Antibody Fv design against a Deinococcus HTH ArsR-type domain-containing protein

The starting design was an antibody Fv that sat across helices and adjoining loops of its target, an HTH ArsR-type domain-containing protein from Deinococcus.

Target: MGTTTEHQIEFIPSETFNLLKAITHEIRYEILSILAHREACVCDLEAFLGLNQSKVSYHLGILKDAGLVKSEQRGKNSYYQLVKSPLYHLGGNLLEELMTRRLDTPLIDQNESMC

Starting design: VH: QVQLVQSGAEVKKPGSSVKVSCKASGGTISRSRVSWVRQAPGQGLEWMGWIFSVLDLINYAQKFQGRVIITADESSNTAYMELNSLKSEDTAVYYCAKGRSRDDADDDDYSGNAMAIWGQGTMVTVSS VL: DIVLTQTPLSLPVSLGDQASISCRSSQSYSEDDDDDDLHWYLQKPGQSPKLLIYKVSNRASGVPDRFSGSGSGTDFTLKISRVEAEDLGVYFCSQRYFYYYITFGAGTKLELK

Here is the predicted structure of the unmutated complex.
């Protein structure tokens, strides 16, 4: 019976954190770089990146779920466009999130919280 | 089959420019990466730049930045490489090379990044 | 700049020998090795280069199975199990990196002793 009561800090990813995770992959960064200049169909992304359809669609899905791209079906082809707004706000949102806990404010805080 | 046919050999004086053409047949120039690579006599391969024109993407090797212009014309299915301010050390064979696109290859083994198709080369001699 | 270092630069062989050519890059492209964009080309005397192996280990159409590629990260190898006369020439590796930069190794000349 010698178990210690343990408080496990649950990390709940913010929207900002999830956005950063979606961006920080070489293939997804290349896709975003392409889409920053123009929309593109999946077939042209496949040809440019040298990746098959399932791999390109996988990465586009991650970007879409993060709200960084949107798609439009045009005939047989799906066209993807960059969604710029999250990127415009990313730096500010990240900084605000990191600064939520003010350095000049005493921690509430490890000594009082019963960890 | 996809073929790339380049313009003929050229002899140029120092300080002039050369523009080499690369016409594709059996596939499209605009939906694939078209690269330009040169080879001086007895030397290795030197990448100069590429264009992927349907995506409006162009990239040049740093060595050639400011001297090389790579373009493509979809209506003639032809890519071009222009090298300005020629020097004797620009004497080389100039190749165009193309990745495969969905339109040219249905084999996933050729997914677009490798230089799967090469032109015959264009000898450019720069001499006074 | 990203550098591909090929060794050896010259590889004298007898017909029927095994041959092994190394290509080492100064940087890795991706965390995920299955995305490596490393290719091998053969240039025979008087000819344009031809694609031999793409994406590390995939033989281009018409390339005999005596050719094999392997490697990951920064270290890649091309092997020829039994050299034939039509295999003679210069072998180049090539890789694409972030920012769409392409580079070639200096080449390895496979030649008869």
């Amino acid at each position: 019976m010698g178990t210690t009561t343990e408080h496990q800090i649950e990390f709940i990813p913010s929207e900002t954190f999830n956005l950063l995770k979606a961006i920080t992959h070489e293939i997804r960064y290349e896709i975003l770089s392409i889409l920053a200049h123009r929309e593109a169909c999946v077939c042209d992304l496949e040809a440019f990146l040298g990746l098959n359809q399932s791999k390109v669609s996988y990465h586009l899905g991650i970007l879409k779920d993060a709200g960084l791209v949107k798609s439009e079906q045009r005939g047989k082809n799906s066209y993807y466009q960059l969604v710029k707004s999250p990127l415009y706000h990313l730096g500010g949102n990240l900084l605000e999130e990191l600064m939520t806990r003010r350095l000049d404010t005493p921690l509430i805080d490890q000594n009082e919280s019963m960890c | 089959q996809v073929q790339l046919v380049q313009s003929g050999a050229e002899v140029k004086k120092p300080g002039s420019s050369v523009k080499v053409s690369c016409k594709a047949s059996g596939g499209t120039i605009s939906r694939s990466r078209v690269s330009w690579v040169r080879q001086a006599p007895g030397q290795g391969l030197e990448w100069m730049g590429w264009i992927f024109s349907v995506l409006d993407l162009i990239n040049y090797a740093q060595k050639f930045q400011g001297r090389v212009i790579i373009t493509a014309d979809e209506s003639s299915n032809t890519a071009y490489m222009e090298l300005n301010s020629l020097k004797s050390e620009d004497t080389a064979v100039y190749y165009c090379a193309k990745g495969r696109s969905r339109d040219d290859a249905d084999d996933d083994d050729y997914s677009g990044n490798a230089m799967a198709i090469w032109g015959q080369g264009t000898m450019v001699t720069v001499s006074s | 700049d990203i550098v591909l270092t090929q060794t050896p630069l010259s590889l004298p062989v007898s017909l029927g020998d095994q041959a092994s050519i190394s290509c080492r890059s100064s940087q890795s492209y991706s965390e995920d090795d299955d995305d490596d964009d490393l290719h091998w080309y053969l240039q025979k005397p008087g000819q344009s280069p031809k694609l031999l192996i793409y994406k590390v280990s995939n033989r281009a159409s018409g390339v005999p199975d005596r050719f094999s590629g392997s490697g990951s990260g920064t270290d890649f190898t091309l092997k020829i199990s039994r050299v034939e006369a039509e295999d003679l020439g210069v072998y180049f590796c090539s890789q694409r990196y972030f920012y769409y930069y392409i580079t070639f190794g200096a080449g390895t000349k496979l030649e008869l002793k």

Numbering is sequential along each chain; binder residues are marked VH or VL, and unmarked residues are the target's. CDR-H2 gathered hydrophobic side chains around Phe48, while salt bridges reached Glu30, Arg38, Asp44, Glu46 and Lys55. Every structure and outcome here reflects a model's prediction, not a laboratory measurement. Each step altered the template, the best design up to that point.

1. VH L55A/S101D/N113T was combined with VL Y97D. VH Leu55 had rested against Ile34, Asp44 and Phe48, and VH Asn113 had hydrogen-bonded to the Leu49 backbone. According to the model, the set likely diminished binding greatly. No reliable pose emerged. Lost hydrophobic cover was a plausible cause, though no replacement was tested alone.

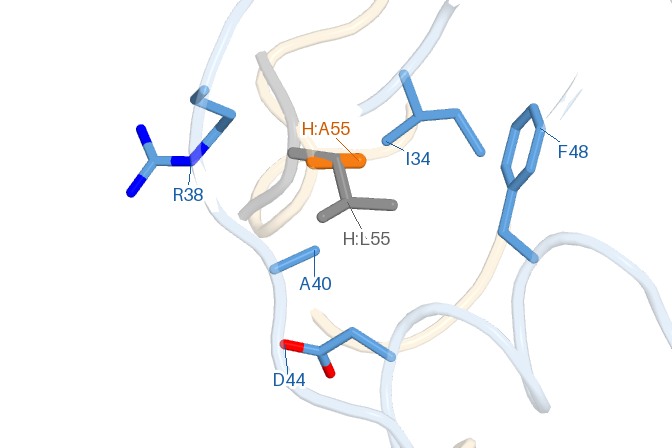
VH L55A overlaid on the template's pose by Ile34, Arg38 and Phe48, with the old side chain gray, the new orange and target residues blue. Here and below, any dashes link polar atoms that lie close in one sampled model; the text follows the consensus of the predictions, so the two can differ.

2. VH V54L enlarged a residue whose backbone hydrogen-bonded to Arg38. With it applied, predicted binding went down. That bond survived and VL Tyr29 reached Glu26, but VH Leu55 left Ile34, suggesting that the extra bulk disturbed the loop's fit.

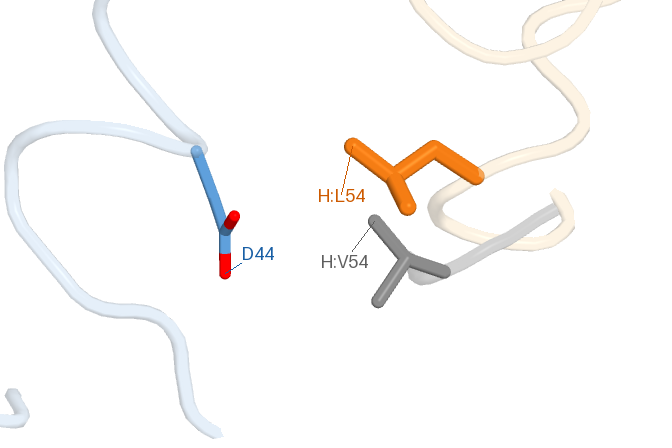
VH V54L beside Asp44.

3. VH R31K/R33K came with VL F98N/Y100I. The arginines had engaged Asp44 and Phe48, and the aromatic rings Glu26, Glu30 and Phe48. Computed affinity turned out about the same, and the template stayed. VH Lys33 still lay against Phe48, but the other replacements made little contact. The lost interactions were apparently dispensable, or offset within the set.

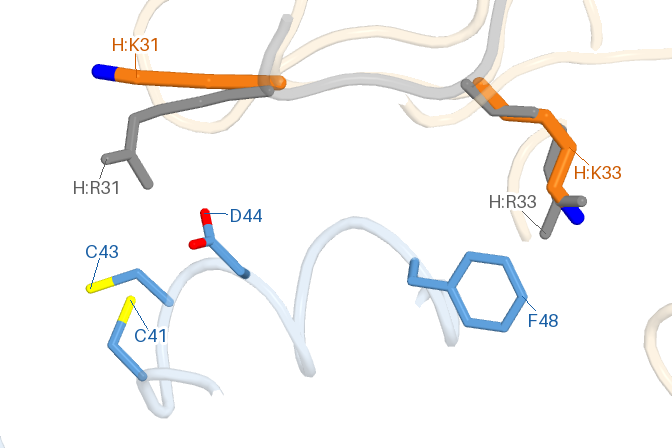
VH R31K/R33K near Asp44 and Phe48.

4. VL F98G removed a ring that had leaned on Glu26. By the model's account, it likely enhanced binding, and the variant became the template. The glycine only grazed Glu26, VL Glu31 settled against that residue, and VH Leu55 lost Ile34. A hydrophobic ring may have suited this acidic spot poorly, or glycine may have let the loop relax.

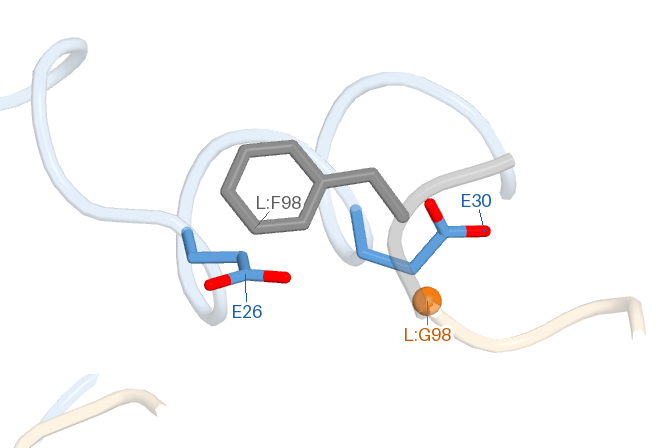
VL F98G near Glu26 and Glu30.

5. VH L57F replaced a leucine touching Ile34 and Phe48. With this replacement, modelled binding fell. The phenylalanine kept both contacts and added His37, but VH Arg33 no longer packed against Phe48, nor VH Val54 against Asp44. The larger ring probably displaced its neighbors.

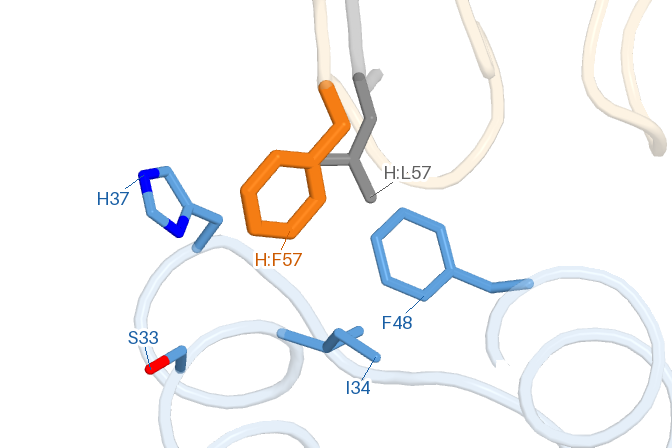
VH L57F among Ile34, His37 and Phe48.

6. VH L55G/D56Y/Y110Q was paired with VL E31K. VH Leu55 had covered Asp44 and Phe48, VH Asp56 had formed a salt bridge with Arg38, and VL Glu31 had adjoined Glu26. Predicted affinity came out far lower, and the model could not place the Fv with confidence. As in step 1, shortening VH Leu55 was a suspect, though an unproven one.

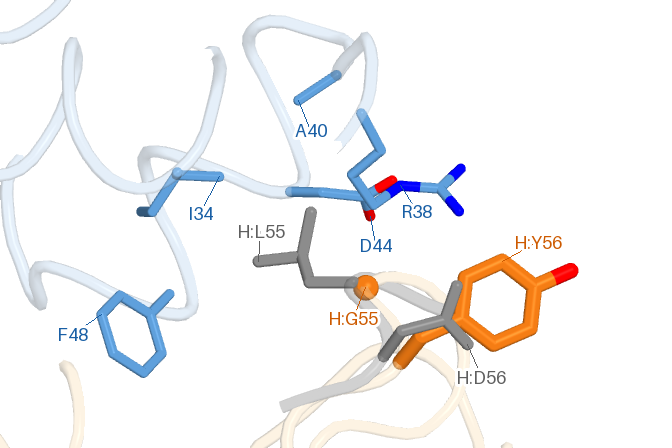
VH L55G/D56Y overlaid on the template's pose by Arg38, Asp44 and Phe48.

7. VH R31H/S53H/D56G/R102K replaced a serine without lasting contacts and the salt-bridge partners of Asp44, Arg38 and Glu46. The model indicated that binding likely strengthened, and all four were carried forward. VH His31 pressed against Asp44 and hydrogen-bonded to it, VH His53 and Gly56 brushed Arg38, and VH Lys102 retained only a contact with Cys43. Those salt bridges seemed unnecessary, perhaps because exposed ion pairs barely repay the cost of shedding water.

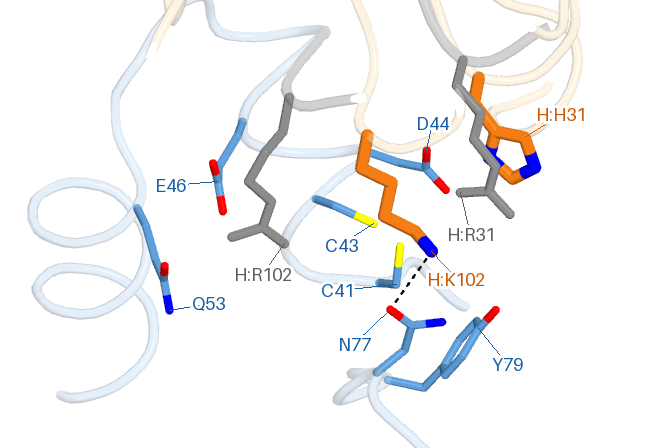
VH R31H/R102K near Cys43, Asp44 and Glu46.

8. VH D108G removed a side chain with no regular partner on the target. When it was applied, expected binding stayed flat, and the template was retained. The glycine found no partner either, and losing a salt bridge between VL Asp34 and Lys55 appeared to cost little.

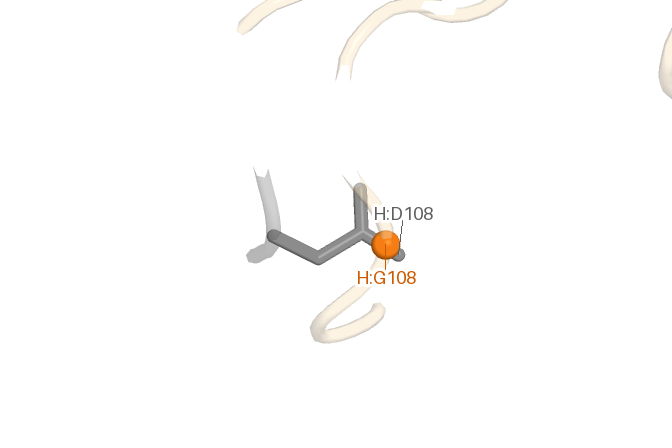
VH D108G, with no target residue near enough to show.

9. VH V54S was joined by VL D37M. The valine had touched Asp44 and bonded to Arg38 through its backbone; the aspartate had no stable contact. Modelled affinity turned out higher, making this the template. VH Ser54 added a hydrogen bond to Asp44, VL Met37 skimmed Leu51, and VH Leu55 regained Ile34 and formed a backbone bond to Arg38. A smaller residue may have seated CDR-H2 better, although the methionine could also have contributed.

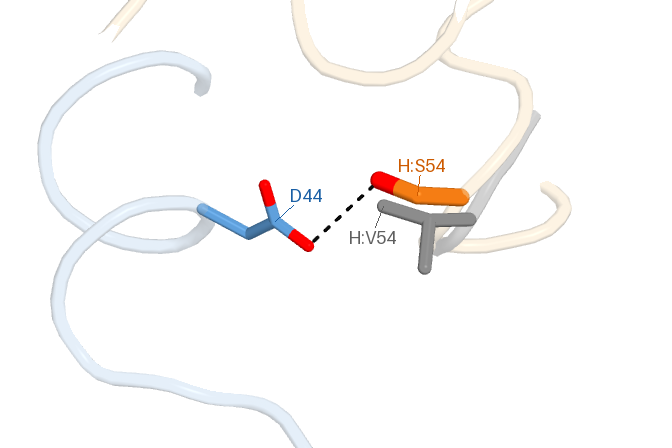
VH V54S beside Asp44.

10. VH D108S/Y110R and VL Y29L/Y100S replaced an aspartate near Glu46 and three tyrosines, which had lain against and hydrogen-bonded to Glu46, Glu26 and Glu30, respectively. From what the model said, binding likely weakened. VH Arg110 formed a salt bridge with Glu46, but the other three positions disengaged and two bonds from CDR-H3 to the target's backbone disappeared. One ion pair probably could not make up for the tyrosines' broad contact.

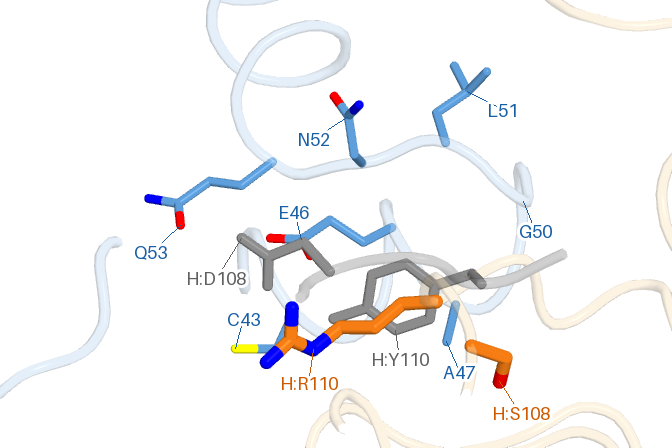
VH D108S/Y110R near Glu46, Ala47 and Gly50.

11. VH G56Y accompanied VL Y29T/R96T/Y99G. VL Tyr29 had held Glu26, VL Arg96 the Leu49 backbone, and VL Tyr99 had covered Glu30, Phe48 and Leu49. With these applied, computed binding went down. VH Tyr56 lay against Arg38, while the three VL positions kept faint contact at most. The loss of VL surface likely outweighed that gain.

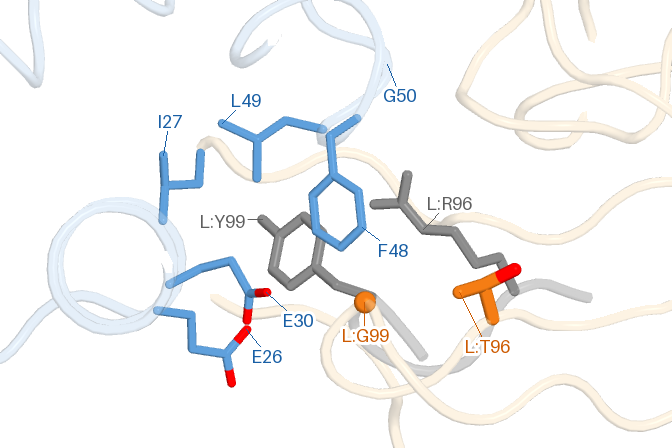
VL R96T/Y99G near Glu30, Phe48 and Leu49.

12. VH D108G and VL D34G removed negative charges lying close to Glu46 and Glu26, respectively. Predicted affinity was essentially unchanged, and neither was kept. The glycines made little or no contact, though nearby VL aspartates gained interactions with Glu26 and Lys55. Water may already have screened the repulsion.

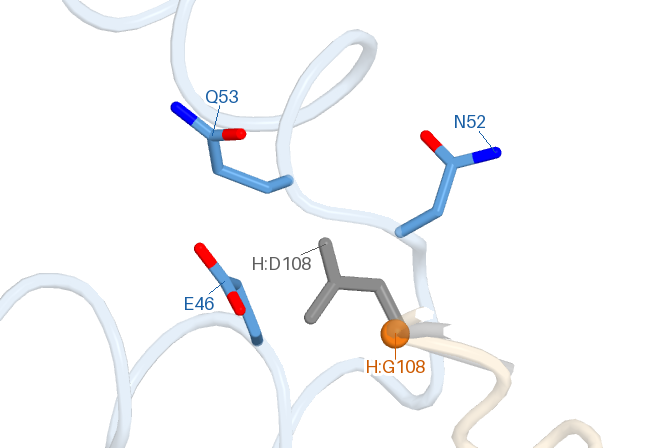
VH D108G near Glu46, Asn52 and Gln53.

13. VH F52I/G56W/R100Y came with VL Y29R. VH Phe52 had spanned Asp44, Ala47 and Phe48, VL Tyr29 had held Glu26, and the other two had made only glancing contact. The model suggested that binding likely dropped sharply. VH Trp56 met Arg38, but VH Ile52 lost Asp44, and VH Tyr100 and VL Arg29 had no steady partner. VH Arg33 and Leu55 also stopped packing against Phe48, so the central pocket had probably loosened.

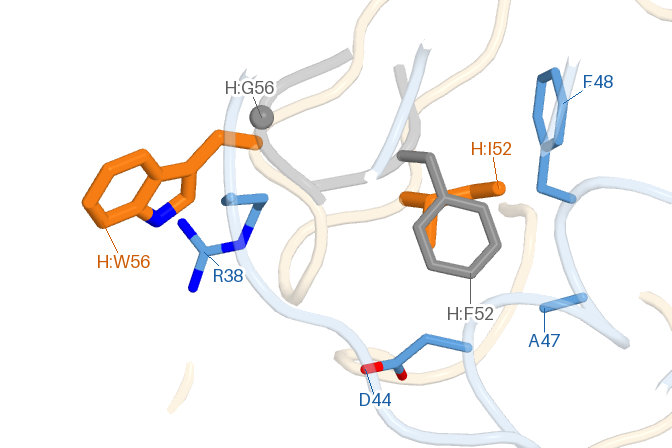
VH F52I/G56W among Arg38, Asp44, Ala47 and Phe48.

14. VL Y97F took the hydroxyl from a residue with no persistent target contact. With it applied, modelled binding stayed level, and the template stood. The phenylalanine was equally uninvolved, which probably explained the result.

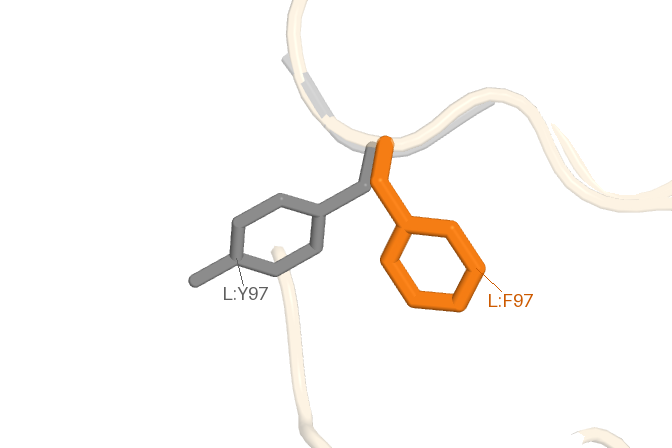
VL Y97F, with no target residue in range.

15. VH I29V/A114V was combined with VL E31Y/D33P. Only the VL pair had steady contacts, the glutamate against Glu26 and the aspartate through a backbone bond to Lys55. Computed affinity turned out lower. VL Tyr31 hydrogen-bonded to Glu26, but VL Pro33 lost Lys55, VH Leu55 left Ile34, and VH Tyr110 lost its bond to Glu46. Proline may have reshaped CDR-L1, or the VH replacements may have acted indirectly.

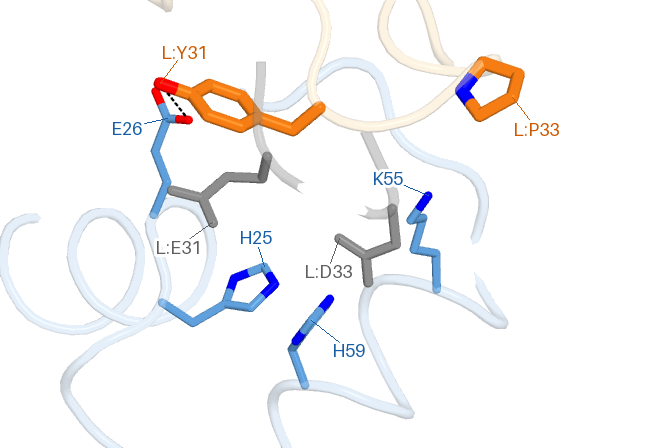
VL E31Y/D33P near Glu26 and Lys55.

16. VH S54A removed the hydroxyl that had bonded to Asp44. In the model's view, it likely had no effect on binding, and the serine stayed. The alanine kept the backbone bond to Arg38. Together with steps 2 and 9, this suggested that small size mattered more here than the hydroxyl.

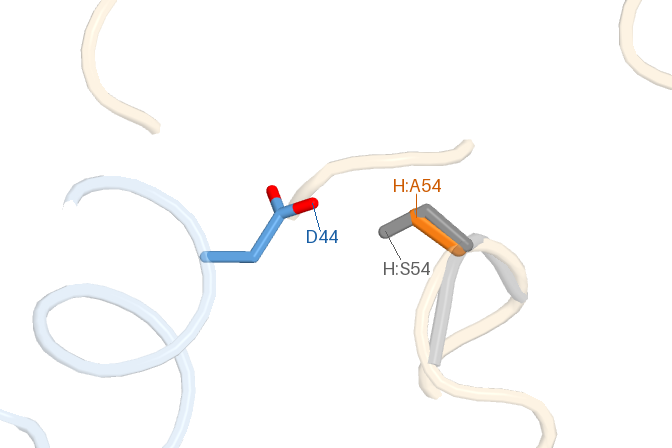
VH S54A beside Asp44.

The best design was the template from step 9, carrying VH R31H/S53H/V54S/D56G/R102K and VL D37M/F98G. It was predicted to bind far better than the start, with a confidently modelled interface.

Final design: VH: QVQLVQSGAEVKKPGSSVKVSCKASGGTISHSRVSWVRQAPGQGLEWMGWIFHSLGLINYAQKFQGRVIITADESSNTAYMELNSLKSEDTAVYYCAKGRSKDDADDDDYSGNAMAIWGQGTMVTVSS VL: DIVLTQTPLSLPVSLGDQASISCRSSQSYSEDDDDDMLHWYLQKPGQSPKLLIYKVSNRASGVPDRFSGSGSGTDFTLKISRVEAEDLGVYFCSQRYGYYYITFGAGTKLELK

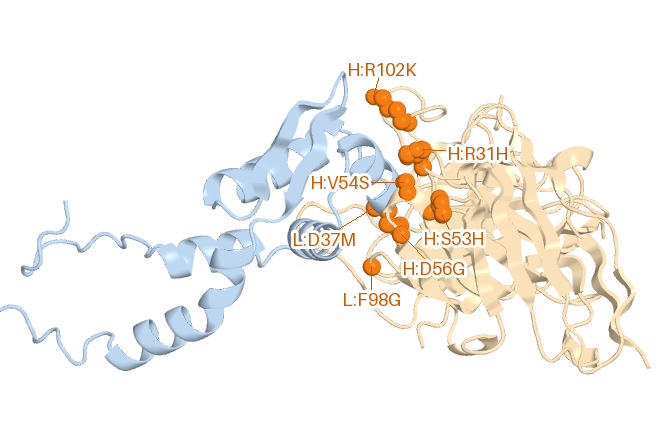
The final complex, with the target pale blue, the binder pale orange and side chains that differ from the start as orange spheres.

Overall, the predictions favored enclosing Phe48 with aromatic and aliphatic side chains: VH Trp50, Phe52, Leu55 and Leu57, with VL Tyr99 and Tyr100, backed by VH Arg33. Around that center, they favored serine or alanine at VH 54, glycine over phenylalanine at VL 98, and rings able to hydrogen-bond to the target's acids, namely VH His31 at Asp44, VH Tyr110 at Glu46 and VL Tyr29 at Glu26. Support for those rings came only from combined replacements.

Several salt bridges appeared expendable, and removing like charges at the rim brought no predicted gain. The predictions argued against extra bulk at VH 54 or 57 and, with less certainty about the individual cause, against shortening VH Leu55, replacing VH Phe52 or stripping several interface tyrosines at once.